# Tuning a nanobody against Pseudomonas Immunity protein 8

The most distinctive residue at this site on Pseudomonas Immunity protein 8 is a loop aspartate that follows a proline, putting a negative charge right beside a nonpolar ring. Nearby strands carry further acidic, polar and greasy side chains. The binder is a 118-residue nanobody. Every structure and change in binding here is predicted rather than measured.

Target sequence: MNAKLKRVHSPDIYNLENHHPECSDDFSFLLQAMIGPADEDGEESFDIEVCTPKWIEKKLGLDEVLVGMHYIIVREYNYQKIIHTIEKFLLSCSGANWNEVSKKVSRLGLWEFESYEDGGHE

Starting nanobody: QVQLVESGGGLVQPGGSLRLSCAASGFTLSLRYMIWVRQAPGKGPEWIAYIRRLGSEIRDDSTKGRFTISRDNAKNTLYLQMTSLKPEDTALYYCARDAPGDRAFAYRGPGTQVTVSS

Modelled complex:
């Protein structure tokens, strides 16, 4: 079973394909990669923060620490490069079933059904 | 399992201030795209603000400069700080987690009423 990018969506950007950031080297937004089995209908969301080095530098400030998971870091906005990067990652996300595939895909983006473990107990 | 519970609403005079809270359980709030929405009587829902891992924005022009969105990661709680309140801010305020792939809310709270009246 192989993963396929079915579509992309952003609550921040109406039209990702035609988007032009106000600052070409200083932005961030949420990209929702809608990914499912290549040979089946259906999709699940994997959240990715797309951002520039200048944006990250501002968020770090003097004493901030950012956990660098589920980011795509770019110097400028290029829709096709972002899509290609995601699709290239998915080539390594094969497995026996969707549960196995989705665990590999979740290294790229935060899975929509990922739950908070309240209280921190085992 | 996912729950959102708002609090902090009430009756306030014009020019007053309120801080709304949205307590989240069943997921890590700081990792998700969270929004504040208000709905006044006779109006449709109004998306006021969002917060996500790397950014936040007050989307509604009428509340820019008066409202601030923030969160406390240790308490898994979202906030809306409201100042210089006006009668037109009277509405039911609720928080929501954005639904993947569209603008429909996957999870929302029951809301907290804000009434601005002399």
């Amino acid at each position: 079973m192989n993963a396929k990018l079915k579509r992309v969506h952003s609550p921040d950007i109406y039209n990702l394909e035609n988007h032009h950031p106000e600052c070409s080297d200083d932005f961030s937004f949420l990209l929702q990669a809608m990914i499912g089995p290549a040979d089946e209908d259906g999709e699940e969301s994997f959240d990715i923060e797309v951002c520039t080095p200048k944006w990250i530098e501002k968020k770090l400030g003097l004493d901030e620490v950012l956990v660098g998971m589920h980011y795509i870091i770019v110097r400028e906005y290029n829709y096709q490069k972002i899509i290609h990067t995601i699709e290239k990652f998915l080539l390594s996300c094969s497995g026996a079933n969707w549960n196995e595939v989705s665990k590999k895909v979740s290294r790229l983006g935060l899975w929509e059904f990922e739950s908070y473990e309240d209280g921190g107990h085992e | 399992q996912v729950q959102l519970v708002e609090s902090g609403g009430g009756l306030v005079q014009p020019g007053g201030s309120l801080r709304l809270s949205c307590a989240a359980s069943g997921f890590t709030l700081s990792l998700r795209y969270m929004i504040w929405v208000r709905q006044a009587p006779g109006k449709g829902p109004e998306w006021i603000a969002y917060i996500r891992r790397l950014g936040s924005e007050i989307r509604d022009d009428s509340t820019k400069g008066r409202f601030t969105i923030s969160r406390d990661n240790a308490k898994n709680t979202l906030y809306l700080q409201m100042t210089s309140l006006k009668p037109e801010d009277t509405a039911l305020y609720y928080c929501a987690r954005d639904a993947p792939g569209d603008r429909a809310f996957a999870y929302r709270g029951p809301g907290t009423q804000v009434t601005v009246s002399s």

Numbering runs sequentially along each chain, not by an antibody scheme. At the outset, the binder's Tyr33 (CDR1) and Arg52 (CDR2) both engage that aspartate, target Asp12. Binder Arg53 and Leu54 lie against target Glu49 and Tyr71, while CDR3 reaches target Gln32, Met34 and Glu112.

## 1. Tyr33Glu and Tyr50Phe

In the Tyr33Glu and Tyr50Phe variant, predicted recognition of the target is far poorer, with no reliable binding geometry. Binder Tyr33 normally rests on target Pro11 and Leu30 and hydrogen bonds to Asp12, which CDR2's Tyr50 only grazes. Glutamate would remove the ring and put one acid beside another, a plausible problem, though neither mutation is tested alone.

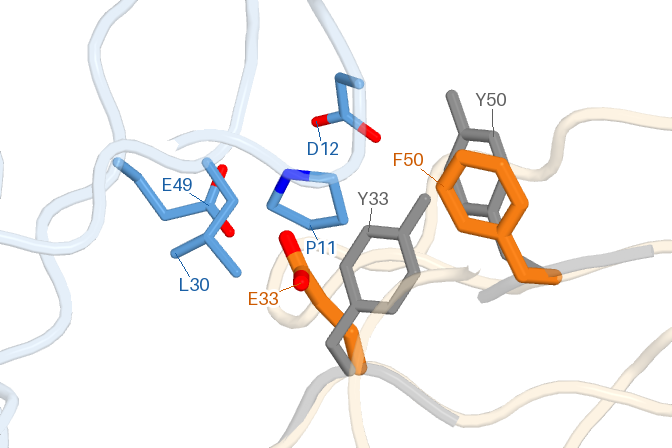
Tyr33Glu and Tyr50Phe overlaid on the earlier pose, with old side chains gray, new ones orange and target Pro11, Asp12, Leu30 and Glu49 blue. In every panel, a dashed line is a polar contact in that particular model; the text follows the consensus of the predictions, so the two can differ.

## 2. Asp102Arg

As far as binding the target goes, Asp102Arg is predicted to be beneficial, and it becomes the running best. Either side chain at this CDR3 position just brushes target His9, and binder Arg97 and Pro100 lose contact with target Glu112 and Met34, respectively. The contacts don't explain the gain, although a more positive binder may suit this largely acidic site.

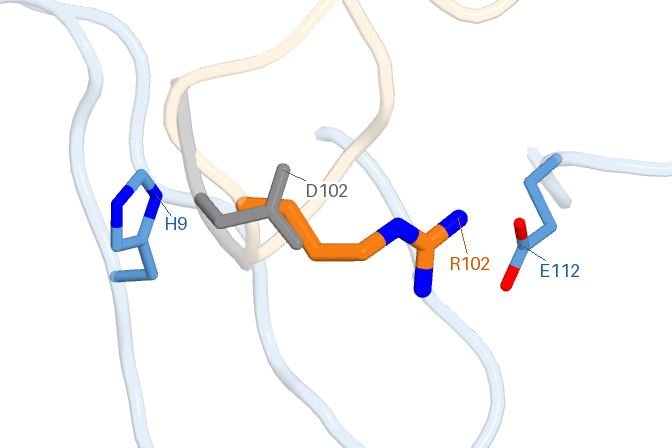
Asp102Arg with target His9 and Glu112.

## 3. Leu54Asn and Asp98Tyr

With Leu54Asn and Asp98Tyr in place, the modelled binder falls far short of the running best and cannot be placed reliably. Beforehand, Leu54 in CDR2 nestles among target Glu49, Cys51, Lys59 and Tyr71, and Asp98 in CDR3 hydrogen bonds to target Gln32. Lost nonpolar packing, added bulk or their combination could be responsible.

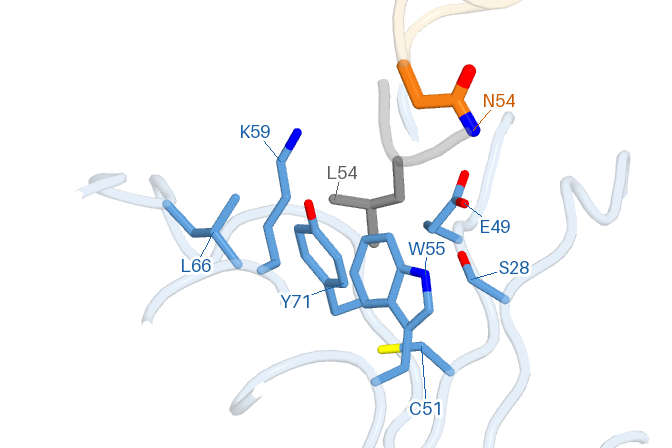
Leu54Asn amid target Glu49, Cys51, Trp55, Lys59 and Tyr71.

## 4. Asp98Tyr

When you put Asp98Tyr alone into the binder, predicted affinity roughly holds. The hydrogen bond to target Gln32 gives way to one with His9, and the ring lies against Pro11 and Gln32. Elsewhere, binder Arg32 gains a salt bridge to target Asp47 while binder Leu54 loses some packing, so the changes may cancel. This mutation is not kept, but by itself it cannot account for candidate 3.

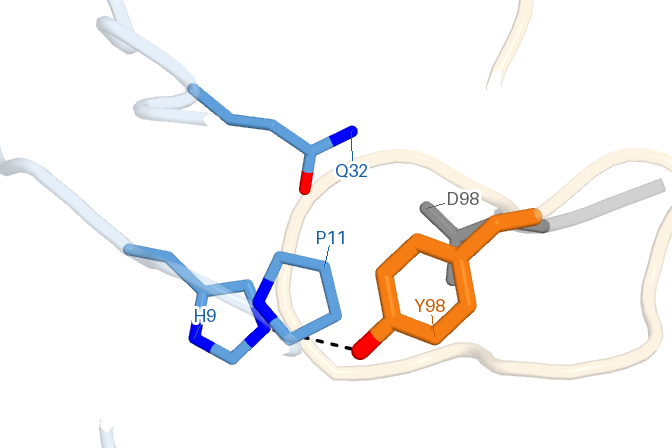
Asp98Tyr beside target His9, Pro11 and Gln32.

## 5. Asp98Tyr and Pro100Asp

Once Asp98Tyr is paired with Pro100Asp, binding is expected to increase, and both are carried forward. Binder Tyr98 covers target His9, Pro11 and Gln32, and the backbone hydrogen bond to Gln32 shifts from binder Gly101 to Ala99. Position 100 swaps packing against target Ser45 for glancing contact with His9, Gln32 and Met34. Since the tyrosine alone is neutral, Pro100Asp makes the difference in this setting, perhaps by letting CDR3 settle differently.

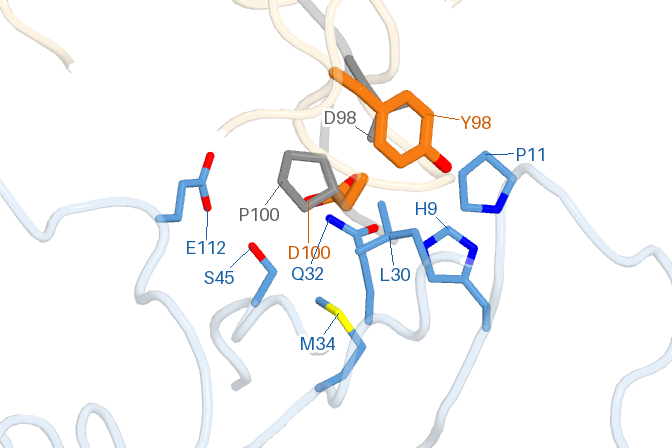
Asp98Tyr and Pro100Asp with target His9, Pro11, Gln32, Met34 and Ser45.

## 6. Gly55Asn

Per the predictions, Gly55Asn appears to compromise binding. This CDR2 glycine has no lasting contact, whereas asparagine reaches target Trp55. However, binder Leu54 loses its backbone hydrogen bond to that tryptophan and its contact with target Tyr71, and binder Arg52 stops packing against target Ser28. Glycine probably permits a loop shape that serves its neighbours.

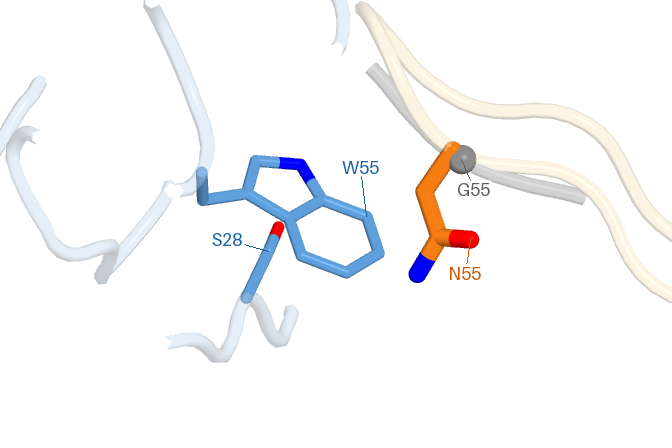
Gly55Asn near target Ser28 and Trp55.

## 7. Tyr33Met and Arg102His

In the Tyr33Met and Arg102His variant, computed recognition is poorer. Methionine still meets target Pro11 and Leu30 but lacks the hydroxyl that bonds to Asp12. Histidine replaces a like-charge approach to target Arg7 with a hydrogen bond and packing. That looks helpful, so suspicion falls on losing the tyrosine, although the pair leaves this unproven.

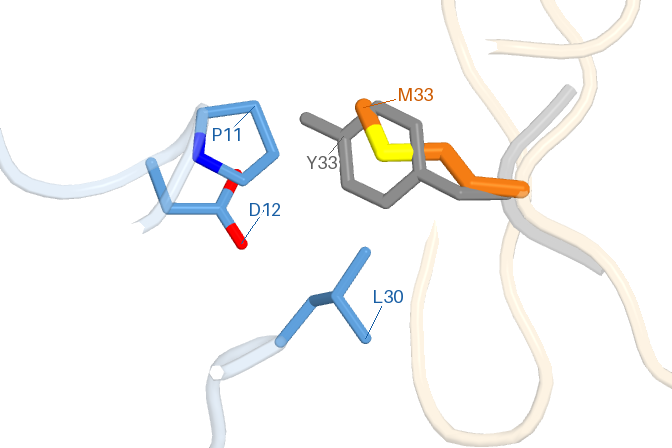
Tyr33Met against target Pro11, Asp12 and Leu30.

## 8. Arg32Asn and Tyr107Ile

For predicted binding, Arg32Asn with Tyr107Ile is severely detrimental, and no credible complex emerges. In the running best, Arg32 of CDR1 lies along target Leu110 and bonds to the Trp111 backbone, while Tyr107 of CDR3 hydrogen bonds to target Glu112. Asparagine likely lacks the reach, and isoleucine has no side-chain donor.

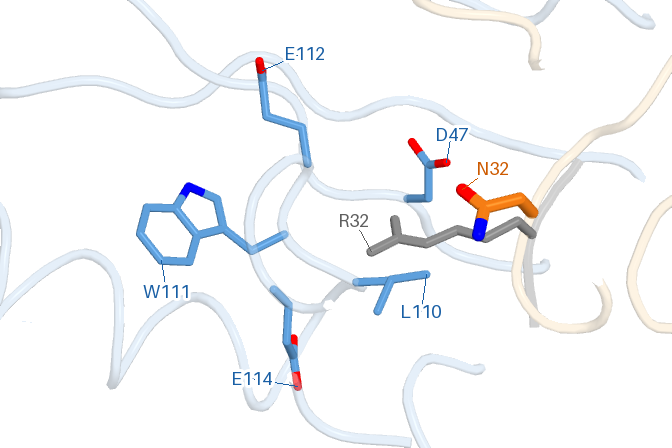
Arg32Asn with target Asp47, Leu110, Trp111 and Glu112.

## 9. Arg102Val and Tyr107Leu

With Arg102Val and Tyr107Leu in place, the binder is predicted to underperform the running best. Valine removes the positive charge near target Arg7 but offers hardly any contact. Leucine gives up both the tyrosine's hydrogen bond and its packing with target Glu112, which may outweigh any relief from repulsion.

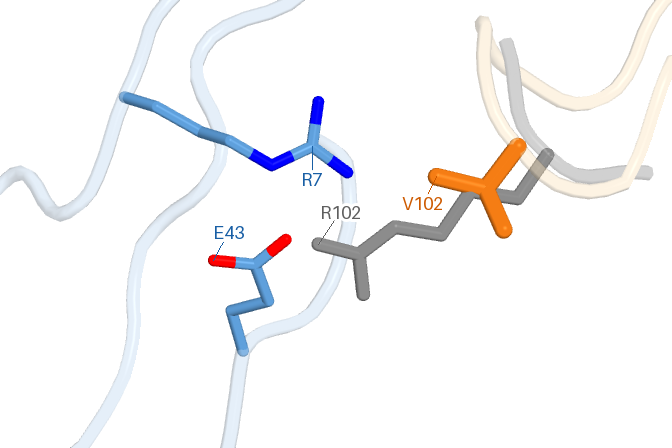
Arg102Val near target Arg7 and Glu43.

## 10. Tyr98Asp and Asp100Ser

When you put Tyr98Asp and Asp100Ser into the binder, computed affinity falls. Aspartate restores the old hydrogen bond to target Gln32, and serine meets Met34. But the ring over target His9 and Pro11 is gone, as are the hydrogen bonds from binder Ala99 and Tyr107. Small polar contacts seem a poor exchange for that arrangement.

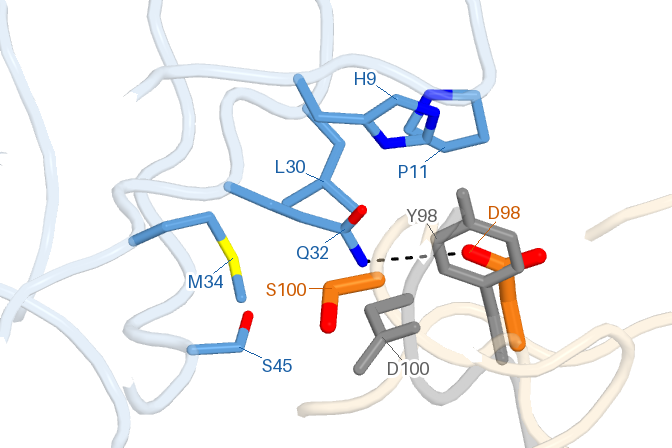
Tyr98Asp and Asp100Ser with target His9, Pro11, Gln32 and Met34.

## 11. Ser56Ala and Arg102Gly

Once Ser56Ala and Arg102Gly are introduced, binding is expected to decrease sharply. Position 56 in CDR2 has no persistent contact either way, and glycine ends position 102's approach to target Arg7. The visible damage is elsewhere, as binder Tyr33 leaves target Pro11 and Asp12 for Asp47. A more flexible CDR3 might let the binder shift, but the cause is not isolated.

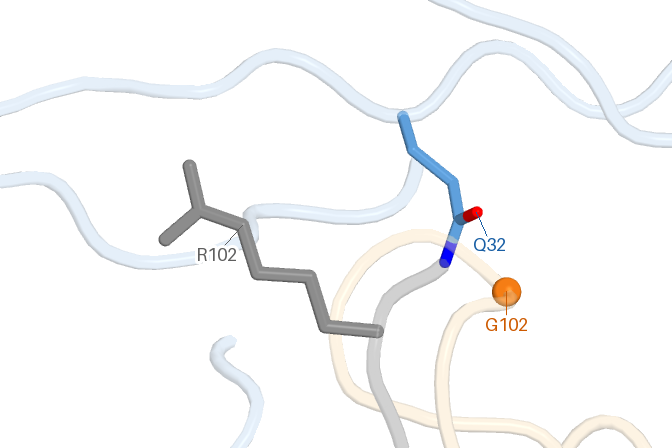
Arg102Gly with target Gln32, the old binder overlaid on the new pose.

## 12. Leu54Asn and Phe105Glu

Per the calculations, Leu54Asn with Phe105Glu appears to boost binding, giving a new running best. Leucine contacts target Tyr71 and bonds through its backbone to Trp55. Asparagine instead hydrogen bonds to target Ser28 and Glu49, leans on Trp55 and makes a backbone bond to Lys59. Binder Arg32 also gains a salt bridge to target Asp47.

Position 105 in CDR3 has no stable target contact before or after. Still, candidate 3 fares badly with the same asparagine, so its fit may depend on binder Asp100, Glu105 or both.

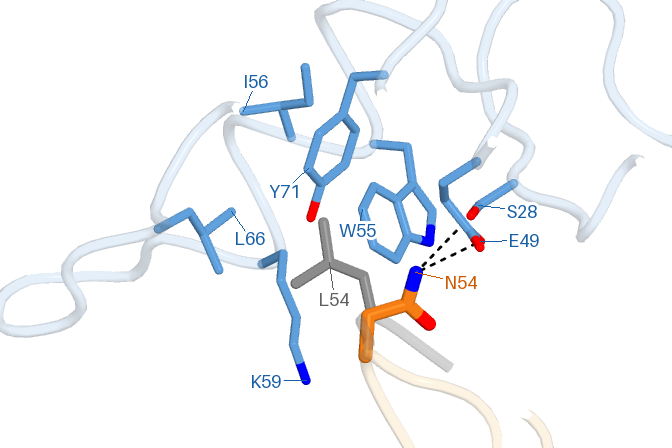
Leu54Asn among target Ser28, Glu49, Trp55, Lys59 and Tyr71.

## 13. Tyr33Arg and Asn54Leu

In the Tyr33Arg and Asn54Leu variant, modelled recognition is much poorer, leaving the docking uncertain. The reversion removes the amide that bonds to target Ser28 and Glu49, but earlier designs accommodate leucine. Arginine is the likelier culprit: its charge complements target Asp12, yet it may not reproduce the ring's fit against Pro11 and Leu30.

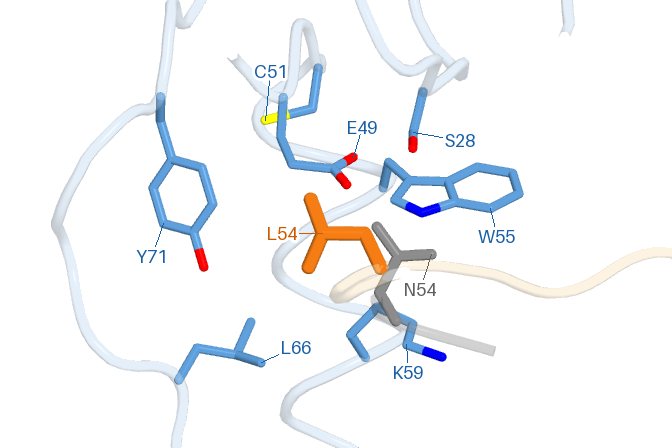
Asn54Leu with target Ser28, Glu49, Trp55 and Lys59.

## 14. Phe27Ile and Tyr33Leu

As far as predicted binding goes, Phe27Ile with Tyr33Leu is strongly detrimental, and no dependable pose results. Phe27 in CDR1 only skims target Glu114, Ser115 and Tyr116, whereas binder Tyr33 is closely engaged. Leucine keeps a greasy surface but cannot bond to target Asp12, suggesting that hydrophobicity alone is insufficient there.

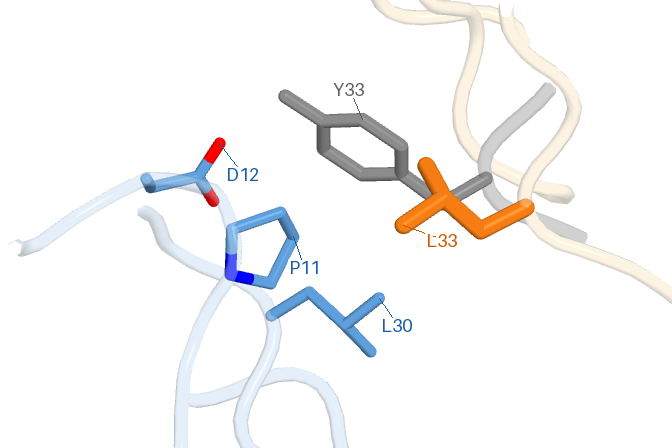
Tyr33Leu beside target Pro11, Asp12 and Leu30.

## 15. Arg97Thr and Tyr107Asp

With Arg97Thr and Tyr107Asp in place, the binder is predicted to trail the running best by a wide margin, with no convincing placement. Both original CDR3 residues hydrogen bond to target Glu112, the arginine to its backbone. Threonine is probably too short to substitute, and aspartate would face a like charge.

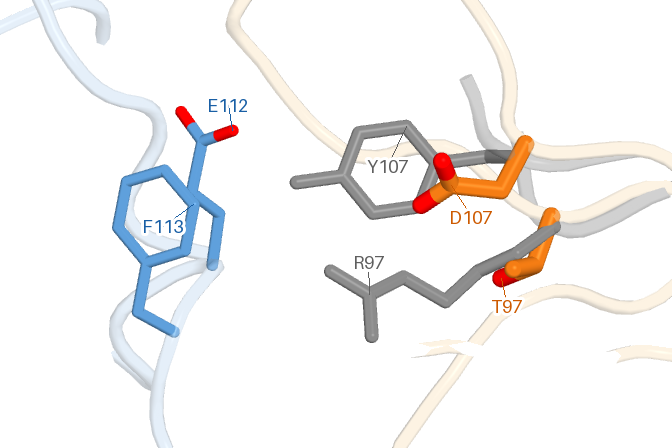
Arg97Thr and Tyr107Asp overlaid on the earlier pose, with target Glu112 and Phe113.

## 16. Arg32Lys and Tyr98Pro

When you put Arg32Lys and Tyr98Pro into the binder, expected affinity falls steeply and the complex is unresolved. Lysine keeps the charge but lacks arginine's branched head, which may be needed to engage both target Asp47 and Trp111. Proline removes the aromatic cover over target His9, Pro11, Leu30 and Gln32 and constrains the backbone. Either could be costly.

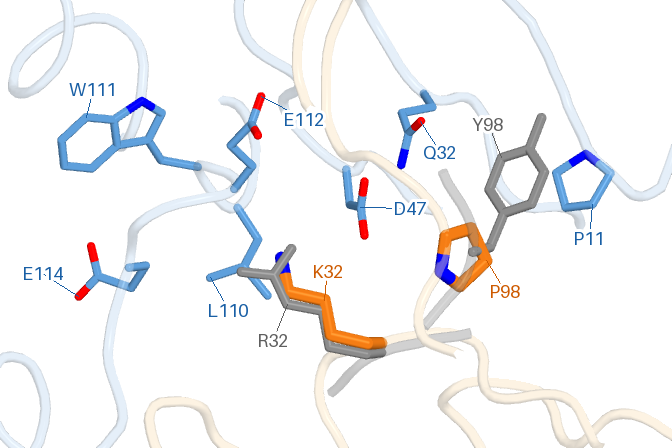
Arg32Lys and Tyr98Pro overlaid on the earlier pose, with target Pro11, Gln32, Asp47 and Trp111.

## 17. Tyr33Ile and Tyr98Asn

Once Tyr33Ile and Tyr98Asn are combined, binding is expected to drop far below the running best, without a trustworthy pose. Both binder tyrosines touch target Pro11 and Leu30, with the first bonding to Asp12 and the second to His9. Smaller replacements presumably leave this shared patch poorly covered.

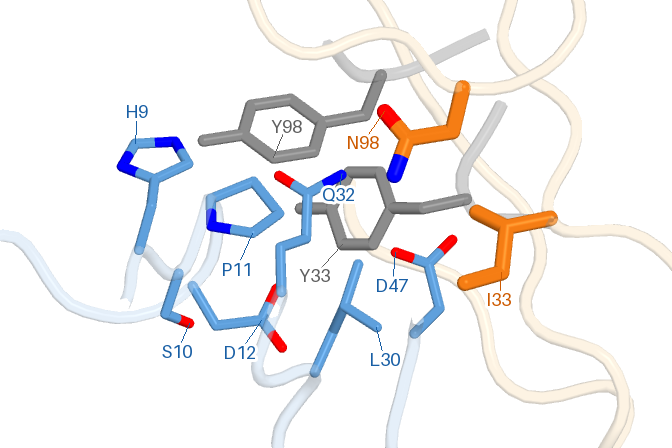
Tyr33Ile and Tyr98Asn around target His9, Pro11, Asp12 and Leu30.

## 18. Tyr50Val

Per the modelling, Tyr50Val appears to improve binding, and it is kept. The tyrosine in CDR2 has only marginal contact with target Asp12, and valine has none that persists. Binder Arg53 regains packing against target Glu49, while binder Arg52, Asn54 and Tyr98 lose interactions with target Ser28, Glu49 and Leu30, respectively. These contacts offer no clear explanation, so the benefit may be indirect.

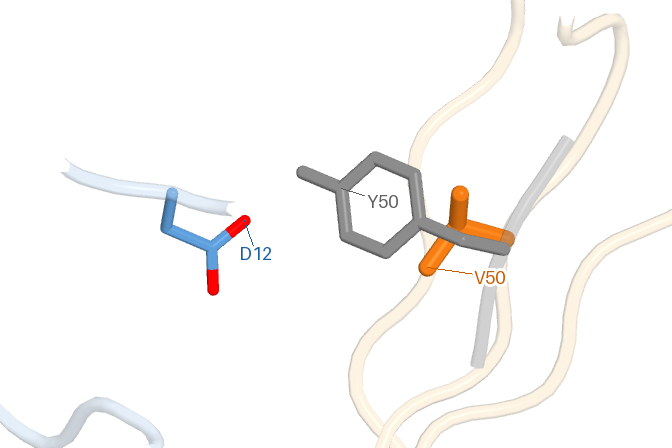
Tyr50Val near target Asp12.

## What this target wants from a binder

Candidate 18 is the overall best and is predicted to bind far better than the start. It carries Tyr50Val, Leu54Asn, Asp98Tyr, Pro100Asp, Asp102Arg and Phe105Glu.

Final sequence: QVQLVESGGGLVQPGGSLRLSCAASGFTLSLRYMIWVRQAPGKGPEWIAVIRRNGSEIRDDSTKGRFTISRDNAKNTLYLQMTSLKPEDTALYYCARYADGRRAEAYRGPGTQVTVSS

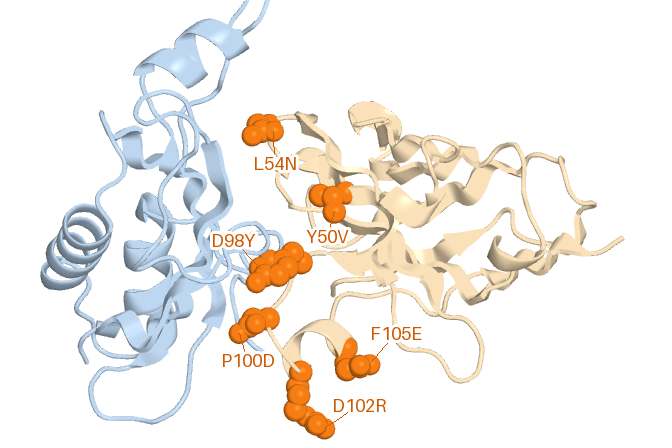
The whole final complex, with the target pale blue, the binder pale orange and side chains that differ from the start as orange spheres.

The predictions favor tyrosines at binder positions 33 and 98, covering target Pro11 while hydrogen bonding to Asp12 and His9. They also favor long donors: binder Arg32 for target Asp47 and the Trp111 backbone, and binder Arg97 and Tyr107 for target Glu112. Binder Arg52, Arg53 and Arg103 meet target Asp12, Glu49 and Glu112, though no candidate varies them.

Around that core, the preferred binder has valine at 50, glycine at 55 and arginine at 102, despite their scant direct contact. Aspartate at 100 works alongside Tyr98 and ends up in a salt bridge with target Arg7. Asparagine at 54 is favored only in designs that also carry Asp100 and Glu105.

The predictions argue against replacing binder Tyr33, shortening the donors or pointing acids at target Asp12 or Glu112. Those warnings come from paired mutations, so the blame on any single position remains an inference.